The target was an enzyme of heme biosynthesis from Cytophagia, possibly a single domain of it.

Target sequence: MNTQRIEMLKKLVLEDPNDPFYPYALALEYLHTQRAEAMFILRDVMDKHSDYLPSYYQAGLLSIEFGQLEEGQAILEKGIALAQKQNDRKALNELQSLLENI

Starting nanobody binder, numbered sequentially like the target: QVQLVESGGGSVQPGGSLRLSCVVSGYTVSDAPMGWFRQVPGKGLEWVSGISRGGGNTYYADSVKGRFTISQDNAKNTVYLQMNSLKPEDTAMYYCAALVYSDSDKRLYIYWGKGTQVTVSS

Structure prediction before any mutation:
Amino acid sequence: MNTQRIEMLKKLVLEDPNDPFYPYALALEYLHTQRAEAMFILRDVMDKHSDYLPSYYQAGLLSIEFGQLEEGQAILEKGIALAQKQNDRKALNELQSLLENI
Amino acid sequence: QVQLVESGGGSVQPGGSLRLSCVVSGYTVSDAPMGWFRQVPGKGLEWVSGISRGGGNTYYADSVKGRFTISQDNAKNTVYLQMNSLKPEDTAMYYCAALVYSDSDKRLYIYWGKGTQVTVSS
């Protein structure tokens, strides 16, 4: 866990509250030791920034790891639809692969 | 000072109902996303249910969908979890949580209650 980066990200979230990258990055810092907290943040990112594609991969993966298979599938299907709309073929392949490995 | 206080836990038989309350002070309940989490001994923290900023969206773990309902009462600054058709598998310590901006610290925090025990057994 990188304490300095976490504290900087907590500040940046407030300084630029319309940029979903900062809360997304904060969630990534929590993935290894505070996975429930990571998911809580990622759910807010998807609610507030529904077009921010990176959040769907991580939230879908965490949902599956928590045993929330129906919820994880729903998140990944939304991410797939969004990746198609944005013409992001790398993200689309990654999301489809994760969904197929449920 | 942000504070979350859970109540409403207890012992019930399978098939029974309980309503958990999370009374919030230090911010307005609709200003932040809130959720319920639970912990079974020997397992990690599990997300149960969530309610979005403003209360417009509600979310549920697969294991509780159709049995549990999250809601909020802005007049009482409280979030509820109505738990119906309880099963032994629902036995856990239940925590409420909030994702809150602190203007004084200029930082985003996750605040947790101390928890309330739910026990479902014959």

All structures and binding outcomes described here were computed predictions, not measurements.

## Positions 53 and 102

The first variant combined Arg53Lys with Ser102Gly, and computed binding went down. In the starting binder, Arg53 of CDR2 formed a salt bridge with the target's Asp44, while Ser102 of CDR3 only grazed the target's Leu14. Lysine keeps the charge but offers fewer hydrogen bonds, and glycine loosens the backbone. Either could have mattered, as the variant could not be placed reliably on the target.

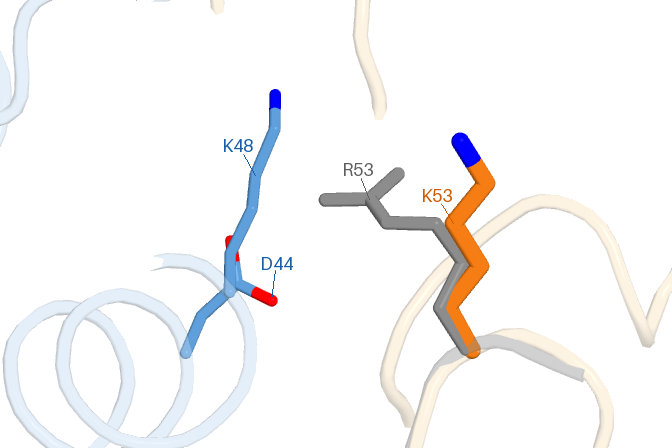
Arg53Lys near the target's Asp44 and Lys48, overlaid on the earlier pose, with the old side chain gray, the new one orange and target residues blue. Here and below, any dashes link polar atoms that lie close in one sampled model; the discussion ignores those that don't recur across predictions.

## Positions 97 and 107

Ala97Pro with Arg107Thr was predicted to be harmful relative to the starting design. Both sites lay in CDR3, where Ala97 had rested against the target's Phe40, and Arg107 had paired with its Glu7 and leaned on its Lys10. The variant's binding mode was uncertain. Proline may have distorted the base of the loop, but the two mutations were not tested apart.

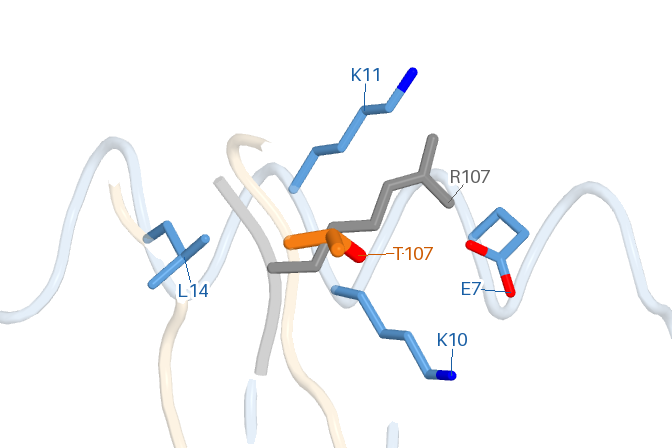
Arg107Thr with the target's Glu7, Lys10, Lys11 and Leu14.

## Positions 102 and 108

Together, Ser102Arg and Leu108Pro were computed to be unfavorable. Leu108 in CDR3 had made a hydrophobic contact with the target's Val13. Proline would shorten that reach and constrain the loop, while arginine added bulk and charge at a marginal site. No dependable complex emerged to distinguish these possibilities.

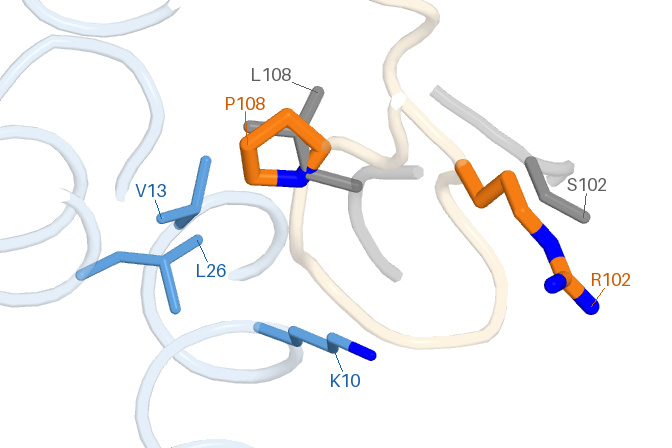
Leu108Pro and Ser102Arg superimposed on the earlier pose, with the target's Lys10, Val13 and Leu26.

## Position 108

Computed binding fell with Leu108Phe alone, and the model found no convincing arrangement of the two proteins. Since phenylalanine is also hydrophobic, the space beside the target's Val13 probably suited an aliphatic side chain better than a broad, rigid ring.

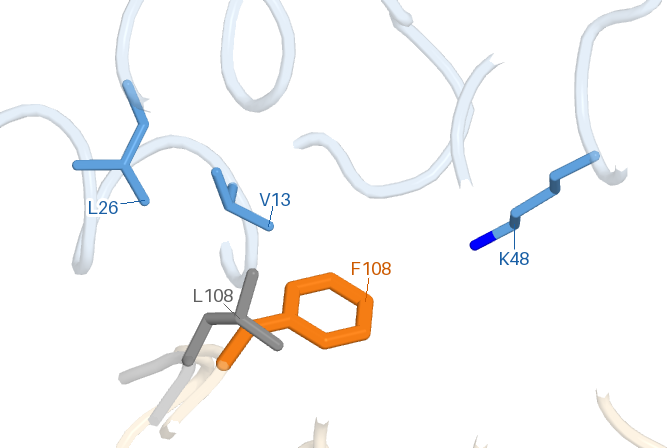
Leu108Phe in the earlier pose, with the target's Val13, Leu26 and Lys48.

## Positions 52 and 59

The CDR2 mutations Ser52Ala and Tyr59Lys were jointly predicted to be harmful. Ser52 had only brushed the target's Asp47, whereas Tyr59 had hydrogen-bonded to it and lain against both Asp47 and Arg43. Lysine might complement the aspartate but repel the arginine, although the complex was too uncertain to confirm this.

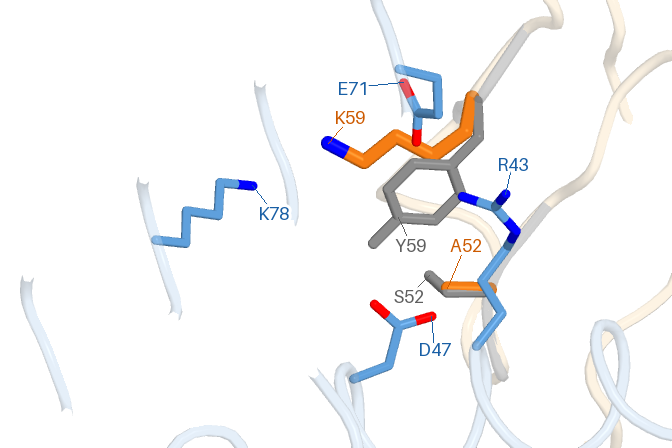
Tyr59Lys and Ser52Ala overlaid on the earlier pose, with the target's Arg43, Asp47, Glu71 and Lys78.

## Positions 99 and 108

Introducing Leu99Tyr and Leu108Trp lowered computed binding. Leu99 in CDR3 had nestled against Phe40, Ile41 and Asp44 on one target helix, and Leu108 against Val13. Two large aromatics may have crowded these sites, and the variant had no well-defined placement.

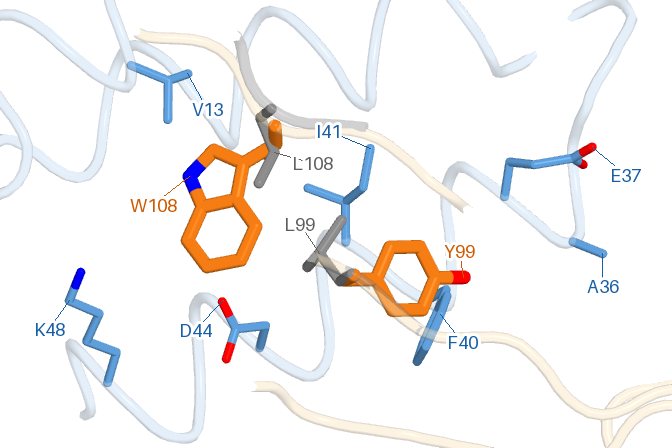
Leu108Trp and Leu99Tyr in the earlier pose, with target residues including Val13, Phe40, Ile41 and Asp44.

## Position 33

Pro33Asp, in CDR1, was computed to be unfavorable. The proline had sat against the target's Asp44, so an aspartate here would bring two negative charges together. Repulsion was a plausible cause, though no trustworthy structure showed it.

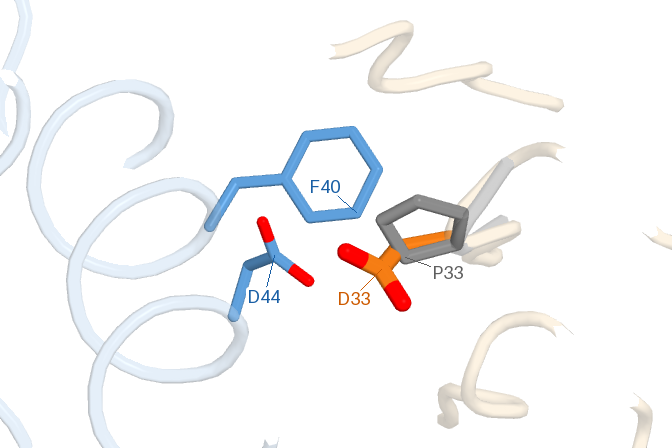
Pro33Asp superimposed on the earlier pose, beside the target's Phe40 and Asp44.

## Position 109

With Tyr109Glu, computed binding rose sharply over the starting design. The CDR3 tyrosine had scarcely reached the target's Lys10, whereas glutamate lay against it and formed a salt bridge. Turning a marginal contact into a complementary charge pair probably explained the gain. This variant became the best design so far, and later variants were built on it.

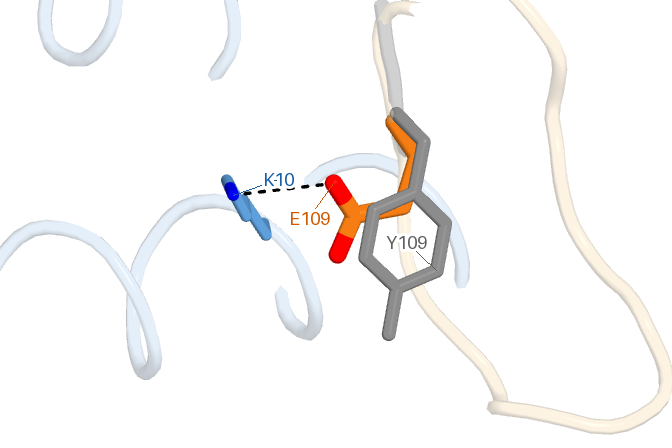
Tyr109Glu beside the target's Lys10.

## Position 99

Leu99Val was predicted to be very harmful against the new best design, and left the binding mode unresolved. Valine is one carbon shorter than leucine and may have been too small to span the target's Phe40, Ile41 and Asp44. Hydrophobic character alone appeared insufficient here.

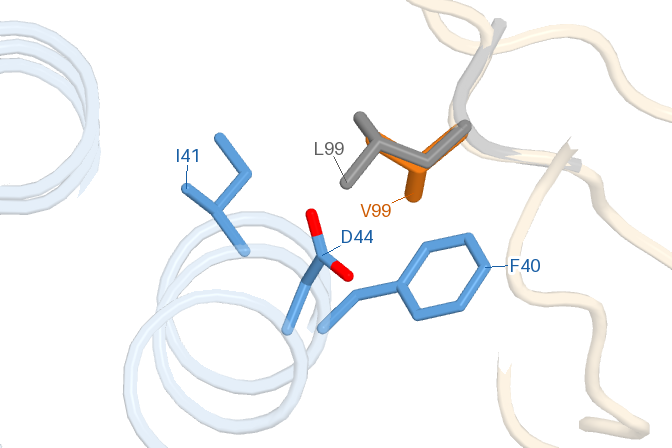
Leu99Val overlaid on the earlier pose, with the target's Phe40, Ile41 and Asp44.

## Positions 102 and 109

Ser102Arg combined with Glu109Arg sent computed binding steeply down. The second mutation replaced the salt-bridge partner of the target's Lys10 with a like charge, while the first enlarged a residue that had hardly met Leu14. Charge reversal seemed the likelier cause, but it was not isolated and the predicted complex was unreliable.

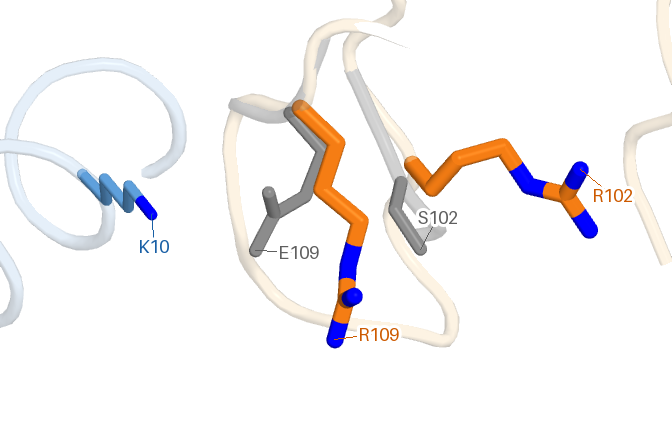
Glu109Arg and Ser102Arg, shown with the target's Lys10.

## Position 108

Leu108Lys was computed to be strongly unfavorable. In the best design so far, Leu108 touched the target's Val13 and shared a backbone-to-backbone hydrogen bond with its Lys10. A positive charge presumably fitted poorly between a hydrophobic residue and another lysine, and the variant could not be positioned with any certainty.

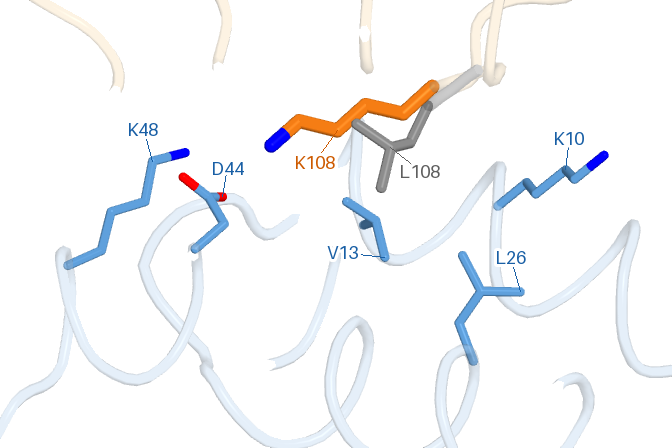
Leu108Lys with the target's Lys10, Val13, Leu26, Asp44 and Lys48.

## Positions 33 and 108

Pro33Phe with Leu108Ile was predicted to be helpful. Where proline had reached only the target's Asp44, phenylalanine also covered Phe40 and Arg43. Ile108 kept the backbone hydrogen bond and the Val13 contact, and added packing against Lys10. Elsewhere, the binder's Asn57 gained a hydrogen bond to the target's Asp47. Fuller packing at either site could account for the improvement, and both mutations were carried forward.

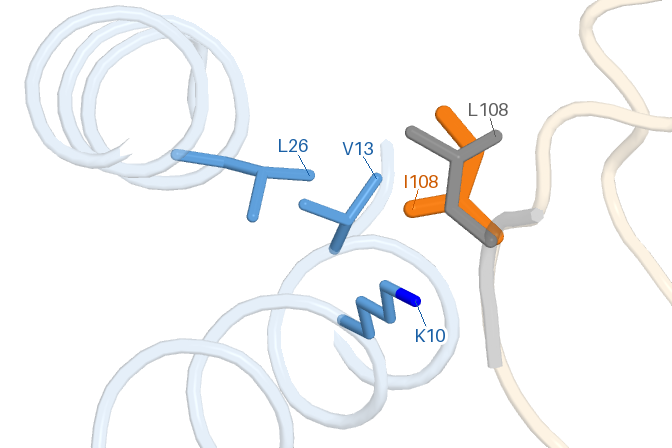
Leu108Ile with the target's Lys10, Val13 and Leu26.

## Positions 99 and 109

Computed binding dropped far below the best design so far with Leu99Arg and Glu109Thr. Arginine placed a charge by the target's hydrophobic Phe40 and Ile41, albeit near Asp44, and threonine could not sustain the salt bridge to Lys10. Without a credible model of the complex, the loss could not be apportioned.

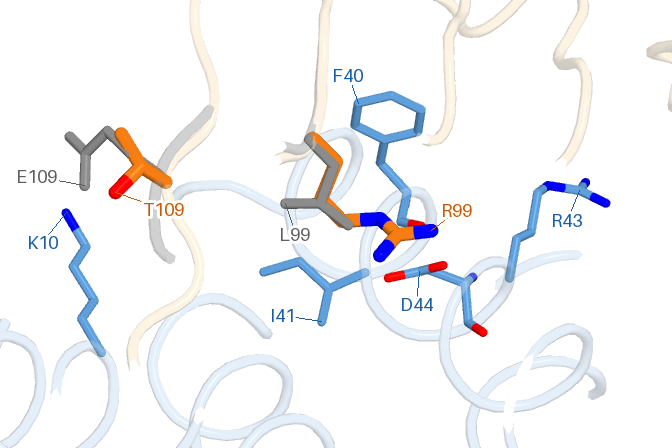
Leu99Arg and Glu109Thr in the earlier pose, with the target's Lys10, Phe40, Ile41, Arg43 and Asp44.

## Position 59

On its own, Tyr59Arg was predicted to be severely harmful. Arginine did replace the tyrosine's hydrogen bond to the target's Asp47 with a salt bridge. However, the binder's Asn57 lost its hydrogen bond to Asp47, and its Arg53 lost the bridge to Asp44 and lay near the target's like-charged Lys48. Framework contacts around the target's Gln68 also shifted. One new charge pair apparently did not compensate for disturbing the surrounding network.

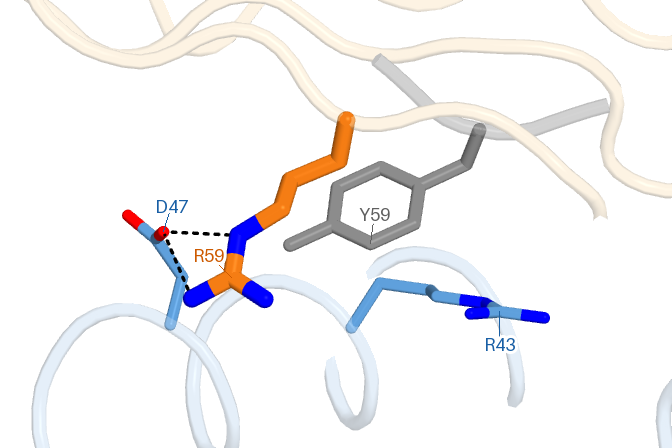
Tyr59Arg with the target's Arg43 and Asp47.

## Positions 33 and 53

Phe33Trp and Arg53Thr together were computed to be highly unfavorable. Tryptophan retained the contacts with the target's Phe40, Arg43 and Asp44 and extended to Asp47, but threonine gave up the Asp44 salt bridge and merely skimmed Lys48. The binder's Tyr101 gained a hydrogen bond to Asp44, while its Asp62 lost those to the target's Gln68 and Glu71. The missing salt bridge may have been decisive, though strain from the larger ring could not be excluded.

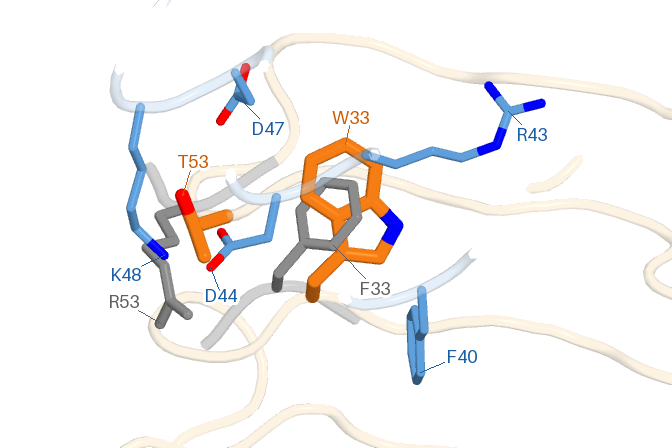
Phe33Trp and Arg53Thr with the target's Phe40, Arg43, Asp44, Asp47 and Lys48.

## Positions 99 and 107

Leu99Ile with Arg107Thr raised computed binding, and both were kept. Isoleucine preserved the contacts with the target's Phe40, Ile41 and Asp44. Threonine lost the salt bridge to Glu7 but still rested against Lys10 and Lys11, perhaps easing repulsion from them. The binder's Phe33 now reached Asp47, and its Glu46 took over from Asp62 in hydrogen-bonding to the target's Gln68. Neither mutation could be credited alone. The result suggested that Ala97Pro had caused the earlier decline alongside Arg107Thr, although the background had since changed.

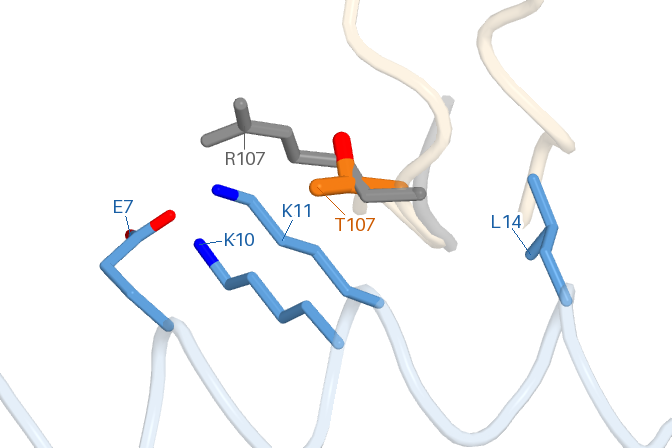
Arg107Thr beside the target's Glu7, Lys10, Lys11 and Leu14.

## What the predictions favored

This last variant was the best overall, with a confidently modelled interface and far better predicted binding than the start. It carried Pro33Phe, Leu99Ile, Arg107Thr, Leu108Ile and Tyr109Glu.

Final sequence: QVQLVESGGGSVQPGGSLRLSCVVSGYTVSDAFMGWFRQVPGKGLEWVSGISRGGGNTYYADSVKGRFTISQDNAKNTVYLQMNSLKPEDTAMYYCAAIVYSDSDKTIEIYWGKGTQVTVSS

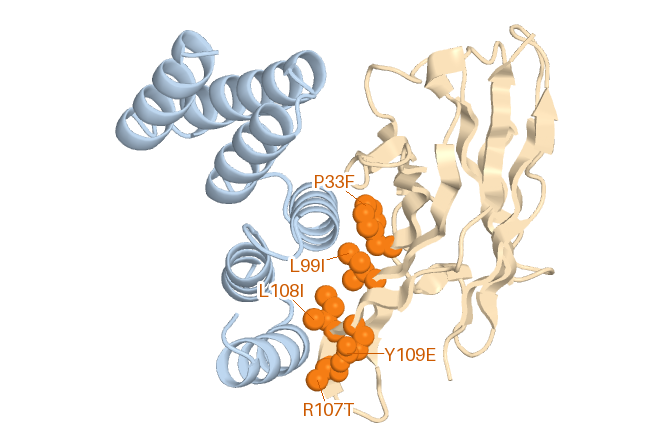
The final complex, with the target pale blue, the binder pale orange and side chains that differ from the start as orange spheres.

The predictions favored a binder that covered the target's Phe40 and Ile41 with hydrophobic side chains: phenylalanine at 33 and leucine or isoleucine at 99, supported by Phe37, Ala97 and Ile110. Along the same target helix, Asp44 was best served by Arg53, and Asp47 by neutral hydrogen-bonding partners, Asn57 and Tyr59.

Around the target's Lys10 and Val13, the predictions favored leucine or isoleucine at binder position 108 and, most clearly, glutamate at 109. Threonine was compatible with 107, where the bridge to Glu7 appeared dispensable.

Single mutations argued against aspartate at 33, arginine at 59, valine at 99, and phenylalanine or lysine at 108. Paired mutations gave weaker grounds for avoiding proline at 97 or 108, bulky or charged residues at 99, and replacement of Arg53 or Glu109. Overall, the predictions favored well-sized hydrophobic side chains, with complementary charges added only where neighboring contacts stayed intact.